The target is a CBS (cystathionine beta-synthase) protein from bacteria, possibly a single domain of it: MSCCSEVMTPIEASSCCTPHDTVAHAAQAMRDSGCGCAPVVEDTEHLKLVGVVTERDVCCGGAADDRRASEVRVEKIMRPVSACCGASEPVEEARRKLHEQRATCLPVADKAGGCCGTVSVHGLEKW

The starting binder was a 118-residue nanobody: DVQLVESGGGLVQPGGSLRLSCVASGFTFQFYAVGWVRQAPGKGLEWVSEIYIFGTTNYADSVKGRFAISRDNAKNTLYLQMNRLKPEDTAVYYCARGELRRGRIEYAGQGTQVTVSS

The predicted pose of the binder on its target:
């Protein structure tokens, strides 16, 4: 059985964002990774995970208020990370967490809090 | 099985302090947000505080500046330091997992009684 680090979209292959980035940047990260969320990291050097932005957050936190995505900062719409997958956790646990959290995408983190990537319902369909 | 076991409640005078503990088992504690909710006599459930996976904390306005939430992931333990306690803080305090500020409680413990009275 595979673990999350083996099936995730790695952070090196996907874009992430910081709280100070624009919502436009976060949308590009989601588009480029193919996941329904973008991890929010404290900085791009250490990749400490501090939040998540979903497609719903972009829709409801920016577009619904007729605000330009380039004019809204990620920190204004991001969600704190209430649950994530551990890099070494089994894929079955990731499926369970996605269901439990009613999420289409969850961040993957190591024990030190560094973001490793994301797992999504779509990405797990082939496993 | 998910279990959350609270301790540290008791009787304390106004202005006093208590430290609540909650030992968690049955899930990967470090990868979930956890927090505290309370129920005062004759009242509904009230969110108190929440600590997220990587240390960000939130507090209800009624306890800001007086309560401090923390966690020790190595011990699977959640803490609530309660200072400058008031009679209005009298309640059963529950350790819980979920999006507590948004009212979603996935699991909760049996609770520990805190009574603030002279």

The site centered on a target loop running from Arg79 to Glu89. Beside it lay a helix carrying Arg96, Lys97, Glu100 and Gln101, and a flank around Leu49 and Ala109. All structures and binding effects described here were computed rather than measured. Each variant was compared with the best design so far, called the parent sequence.

## I53V

Binder Ile53 lay against the target loop from Val81 to Cys84. Replacing it with valine likely favored complex formation, and this became the parent sequence. Val53 gave up the Cys84 contact but formed a backbone hydrogen bond with target Val81, while binder Tyr52 gained contact with target Val81 and Ser82. The shorter side chain may have let the backbones approach.

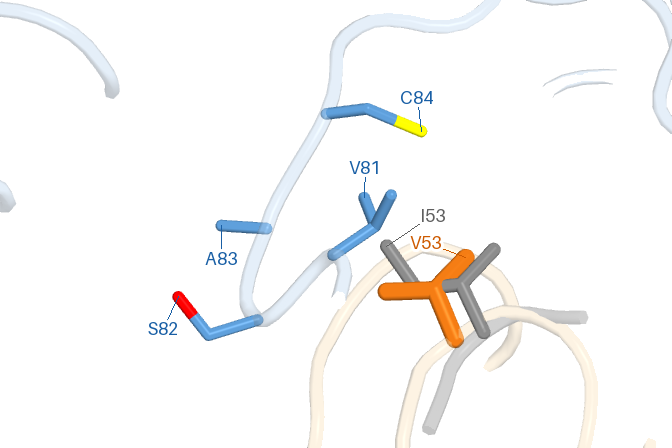
I53V, with the old side chain gray, the new one orange, and target Val81 to Cys84 blue. Here and below, any dashes link polar atoms that lie close in one sampled model; the text goes by what most predictions agree on, which may be fewer bonds.

## Y32Q/Y52M

Binder Tyr32 touched target Ala83 and Lys97 and hydrogen-bonded to Arg96 and Glu100; binder Tyr52 covered target Pro80 to Ser82. With glutamine and methionine in their places, the predicted interaction lost much of its strength. No reliable pose emerged, and either lost ring could have been responsible.

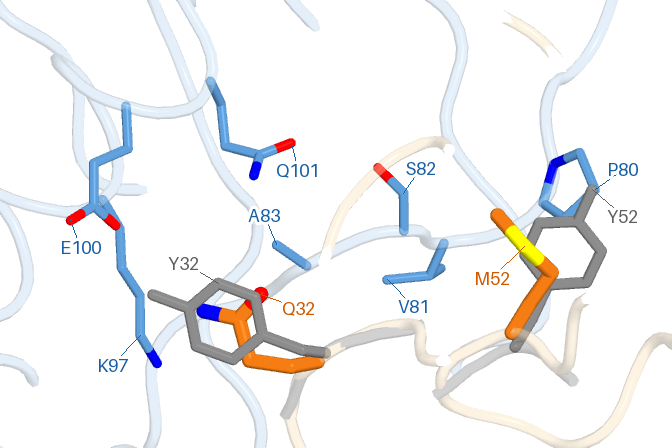
Y32Q/Y52M near target Pro80, Ala83, Lys97 and Glu100.

## F54L

Binder Phe54 rested on target Leu49, Val81, Cys84, Ala109 and Gly113. The computed effect of leucine was strongly unfavorable. The complex could not be modelled with confidence; perhaps leucine fitted this patch less well than a flat ring.

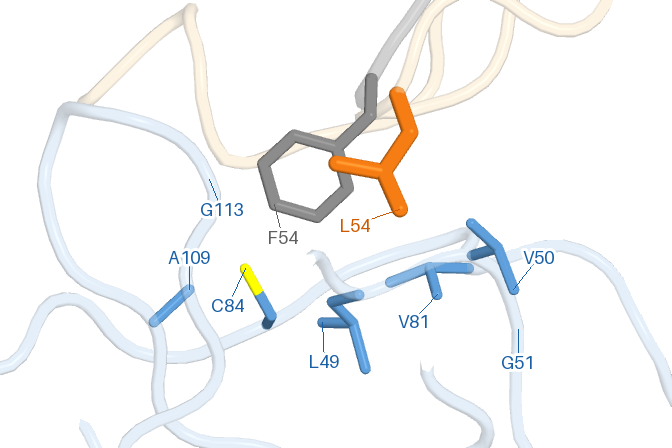
F54L beside target Leu49, Val81, Cys84 and Ala109.

## F31S

Binder Phe31 paired its backbone with target Cys84 and lay against Cys84, Gly86 and Glu89. With serine, predicted engagement faded sharply. No dependable pose remained, suggesting that the backbone bond needed support from a large side chain.

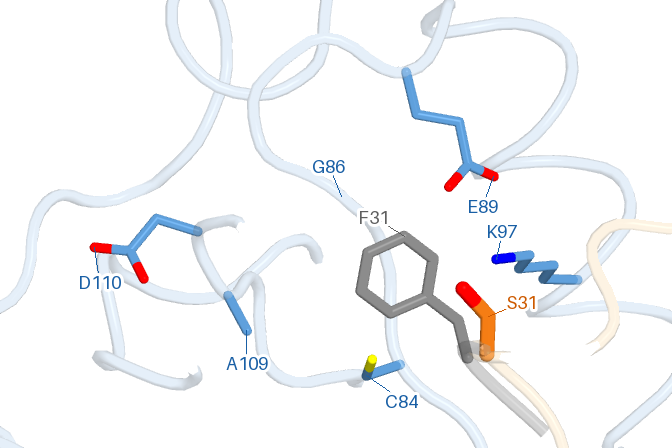
F31S with target Cys84, Gly86 and Glu89.

## Y32E/Y52M

Glutamate replaced binder Tyr32, which bridged the target's loop and helix, and methionine replaced Tyr52, which covered target Pro80 to Ser82. Predicted binding was far weaker, with no trustworthy pose. A negative charge near target Glu100 may have hurt, but both failed tyrosine variants also shared Y52M.

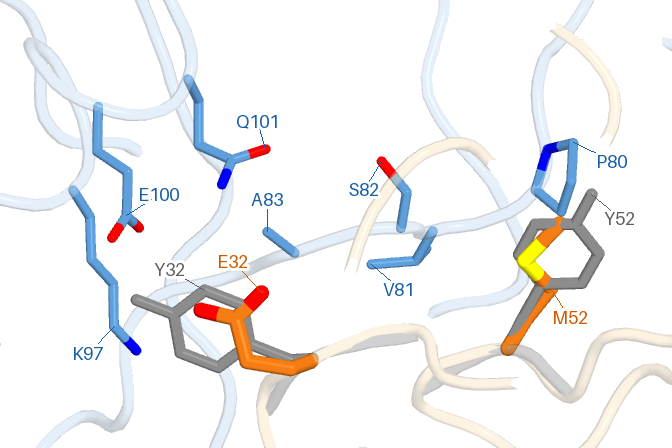
Y32E/Y52M laid onto the parent's pose, near target Pro80, Lys97 and Glu100.

## V53P

Binder Val53 touched target Val81 to Ala83 and bonded to the Val81 backbone. Proline was predicted to favor complex formation and was carried forward. It only grazed Val81 and lost the hydrogen bond, so the contacts did not explain the gain. Its ring may have steadied the binder loop.

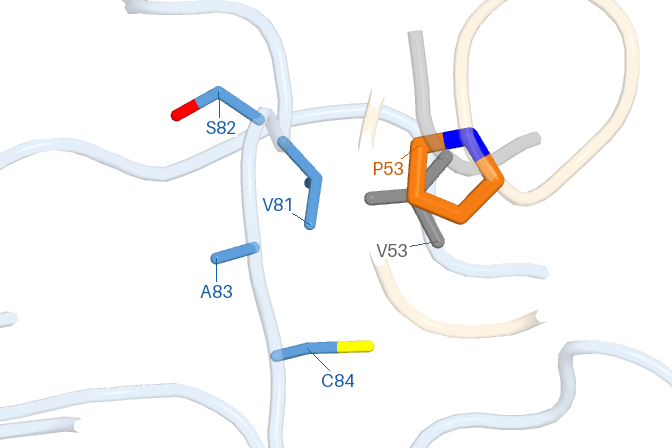
V53P alongside target Val81 to Cys84.

## F54Y/E106G

Binder Phe54 sat on target Leu49, Cys84, Ala109 and Gly113, while binder Glu106 hydrogen-bonded to target Gln101. With tyrosine and glycine, the modelled interaction lost considerable strength. Tyr54 kept the ring's contacts, but Gly106 made no lasting ones, and binder Glu99 lost its bond to target Ser82. The added hydroxyl, the missing glutamate or both could have been costly.

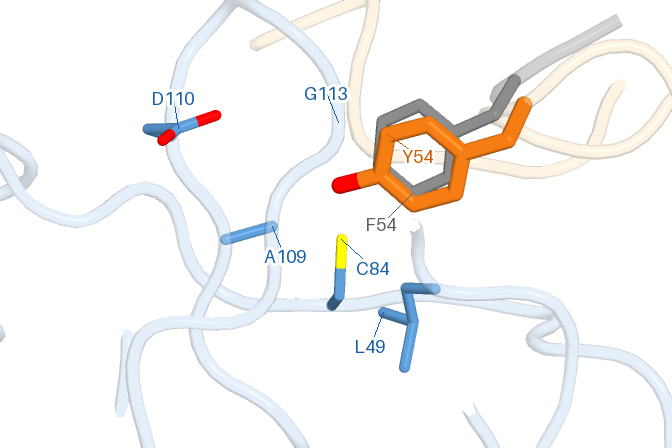
F54Y among target Leu49, Cys84, Ala109 and Gly113.

## P53V/F54S

Binder Pro53, which grazed target Val81, returned to valine, and Phe54, on the target's Leu49 flank, became serine. The computed effect was favorable, and the pair entered the parent sequence.

Val53 regained its backbone bond to target Val81. Ser54 touched target Val50 and bonded through its own backbone to Lys48. Binder Gln30 now reached the backbone of target Lys111, and binder Phe31 reached target Ala109. This variant also outranked the I53V design, from which it differed only by Ser54, so serine helped, perhaps by letting the binder settle differently.

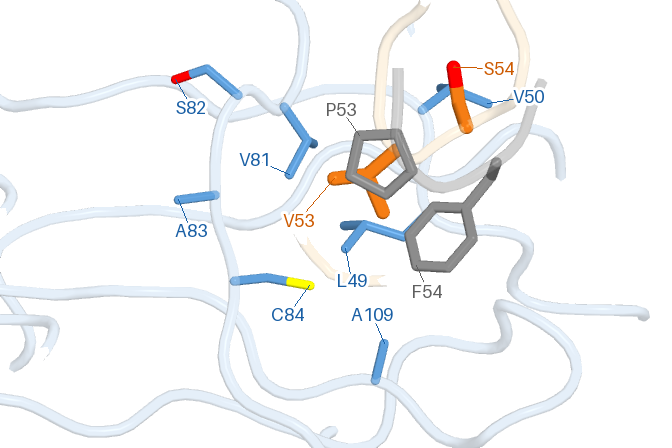
P53V/F54S with target Leu49, Val50, Val81 and Ala109.

## V53W

Binder Val53 touched target Val81 and paired with its backbone. With tryptophan, engagement was expected to fade steeply. No reliable pose was found, plausibly because the double ring was too bulky where the backbones met.

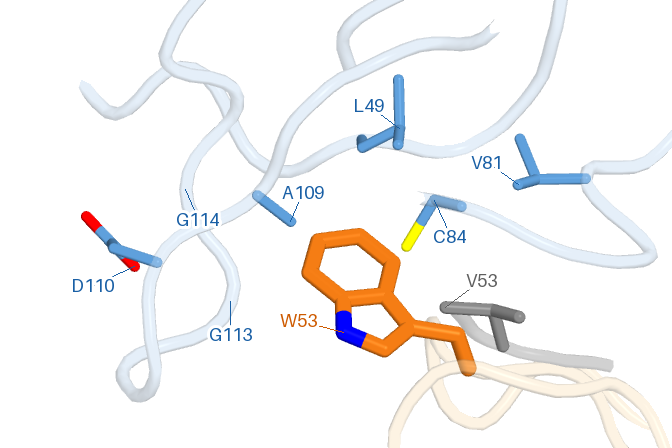
V53W near target Leu49, Val81, Cys84 and Ala109.

## F31V/S54Y

Binder Phe31 now contacted target Cys84, Gly86, Glu89, Ala109 and Asp110, and binder Ser54 met target Lys48 and Val50. After replacement with valine and tyrosine, predicted binding was much weaker and the pose uncertain. Lost packing at 31 and added bulk at 54 were both possible causes.

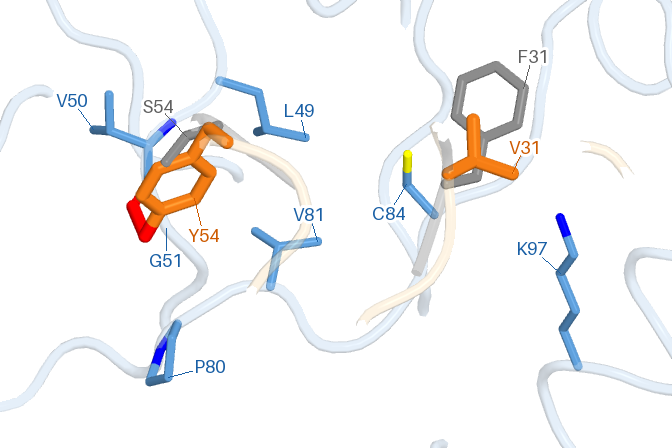
F31V/S54Y with target Leu49, Val50, Val81 and Cys84.

## Q30S

Binder Gln30 hydrogen-bonded to the backbone of target Lys111. Serine likely disfavored complex formation. It held no steady contact, probably being too short to reach. Binder Thr28 also lost its bond to target Lys97, and binder Phe31 its contact with target Ala109.

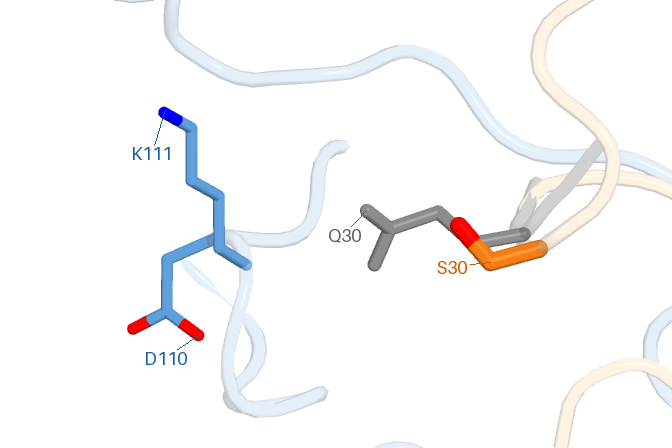
Q30S opposite target Asp110 and Lys111.

## Y52L

Binder Tyr52 leaned on target Pro80. With leucine, the predicted interaction lost strength against the parent sequence. Leu52 still touched Pro80, but the hydrogen bonds from binder Val53 and Glu99 to the target loop disappeared. Aromatic rings stack well on proline, and that fit may have kept the neighbors aligned.

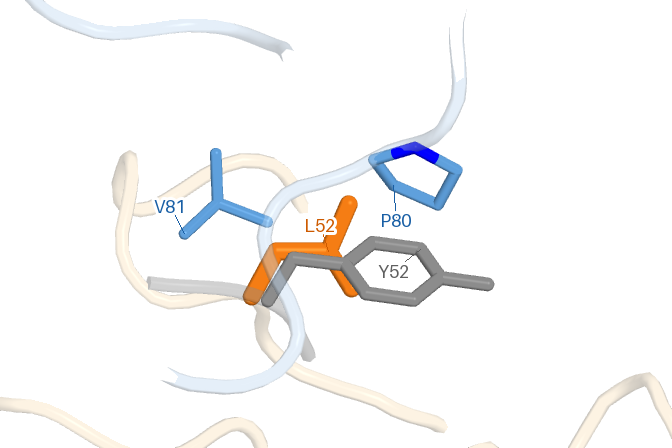
Y52L beside target Pro80 and Val81.

## F31I/Y52F

Isoleucine replaced binder Phe31, which lay between target Cys84 and Ala109, and phenylalanine replaced Tyr52, on target Pro80. The computed effect was highly unfavorable, leaving no dependable pose. Losing the ring at 31 would fit the F31S result, although the missing hydroxyl at 52 was never tested alone.

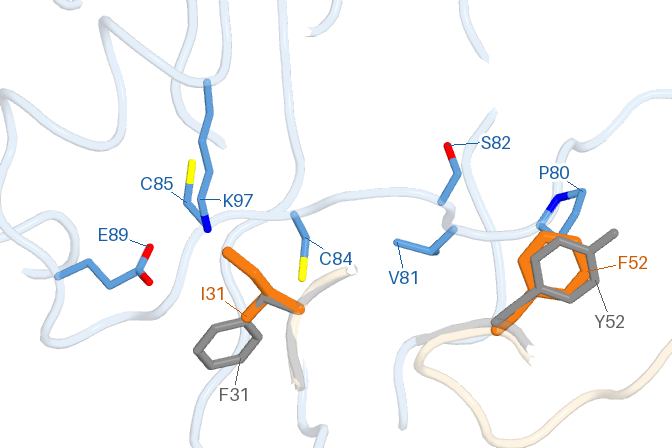
F31I/Y52F laid onto the parent's pose, near target Pro80, Cys84 and Glu89.

## F31W

Binder Phe31 touched both the target's central loop and its Ala109 and Asp110. With tryptophan, predicted engagement faded. Trp31 kept the backbone bond and most of the packing, but lost target Glu89, and binder Gln30 and Ser54 lost their hydrogen bonds. The larger ring may have nudged them away from the target.

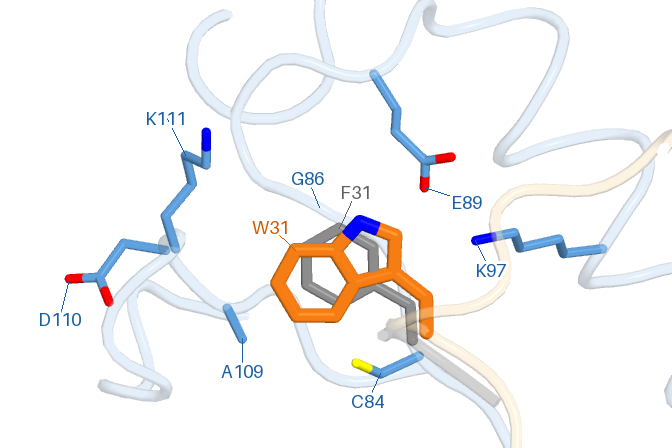
F31W among target Cys84, Gly86, Ala109 and Asp110.

## V53Q/S54M

Binder Val53 paired with target Val81, and binder Ser54 met target Lys48 and Val50. With glutamine and methionine, modelled binding was far weaker. Gln53 bonded to Val81 through its side chain instead of its backbone, while Met54 lay on target Lys48, Ala112 and Gly113. Binder Gln30 and Glu99 lost their hydrogen bonds, suggesting that one or both longer side chains shifted the fit.

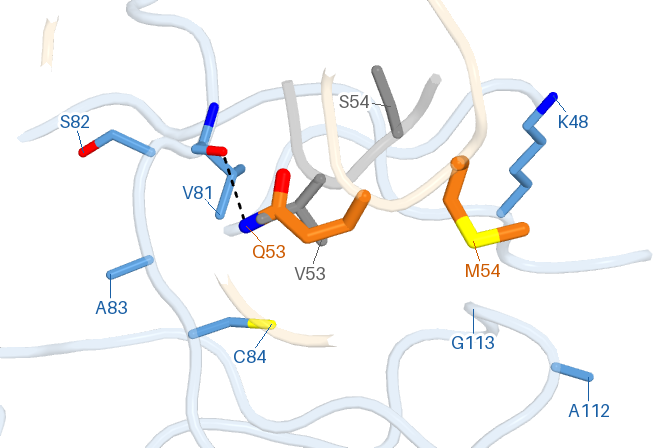
V53Q/S54M with target Lys48, Val81, Ala112 and Gly113.

## Q30F

Phenylalanine replaced binder Gln30, the hydrogen-bond partner of the target's Lys111 backbone. This was predicted to disfavor complex formation. Phe30 rested on target Lys111 and Gly113, and binder Glu99 lost its bond to target Ser82. The new packing apparently did not make up for the polar contacts.

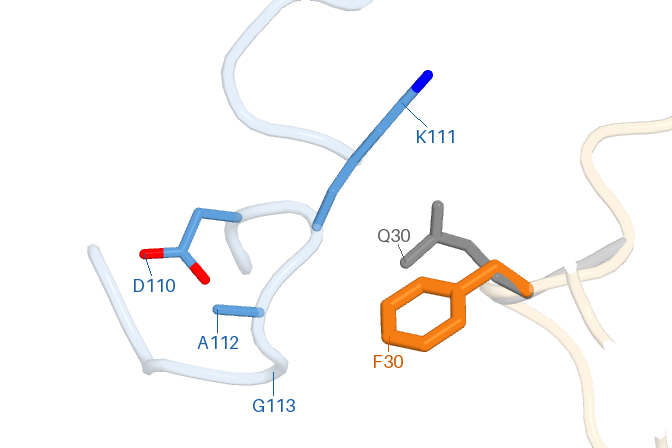
Q30F next to target Asp110 to Gly113.

## S54R

Binder Ser54 sat against target Val50 and bonded to Lys48. With arginine, the computed interaction lost a great deal of strength, and no reliable pose emerged. Crowding or repulsion from the positively charged Lys48 could explain this.

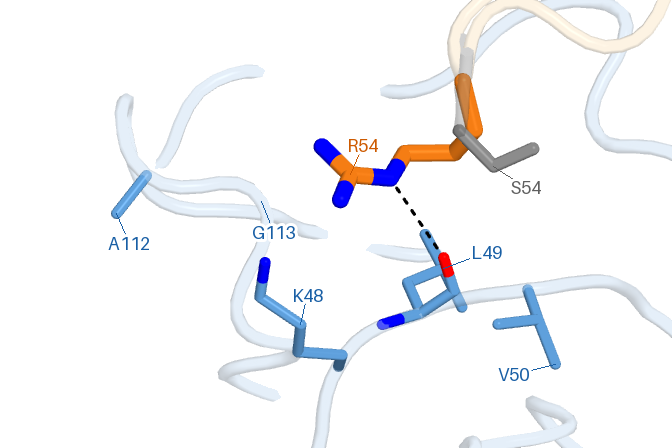
S54R near target Lys48, Leu49 and Val50.

## What this target wants

The best design came from the P53V/F54S variant. It differed from the start by I53V/F54S and was predicted to bind far better: DVQLVESGGGLVQPGGSLRLSCVASGFTFQFYAVGWVRQAPGKGLEWVSEIYVSGTTNYADSVKGRFAISRDNAKNTLYLQMNRLKPEDTAVYYCARGELRRGRIEYAGQGTQVTVSS

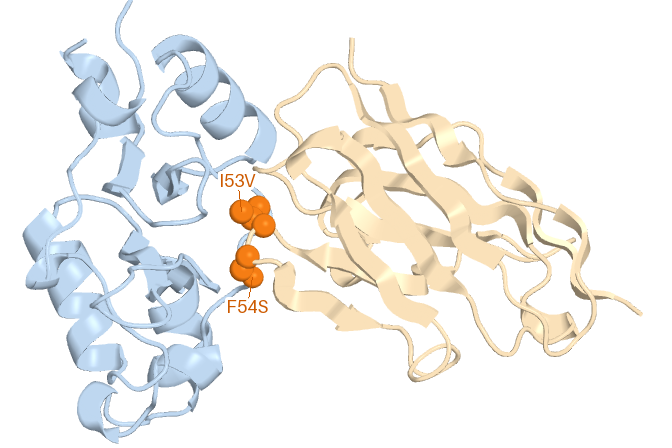
The final complex, with the target pale blue, the binder pale orange, and the side chains changed by I53V/F54S as orange spheres.

The predictions favored a binder that paired backbones with the target's central loop: binder Phe31, Ala33 and Val53 with target Cys84, Ser82 and Val81, respectively. On the helix side, binder Tyr32 bonded to target Arg96 and Glu100, binder Thr28 reached target Lys97, and binder Arg97 formed a salt bridge with target Glu100. None of these helix-side residues was replaced alone.

Among binder side chains, the predictions preferred phenylalanine at 31, tyrosine over leucine at 52, and glutamine at 30, long and polar enough to bond to the target's backbone. Position 53 did best when compact, with valine or, alongside Phe54, proline. Serine did best at 54, although size was not the whole story, since phenylalanine far outranked leucine there.

The predictions argued against removing or enlarging the ring at 31, replacing Tyr32 and Tyr52 together with non-aromatic residues, and placing tryptophan at 53 or arginine at 54. Several poorer variants kept local packing while losing hydrogen bonds elsewhere, so each replacement was best judged across the whole interface.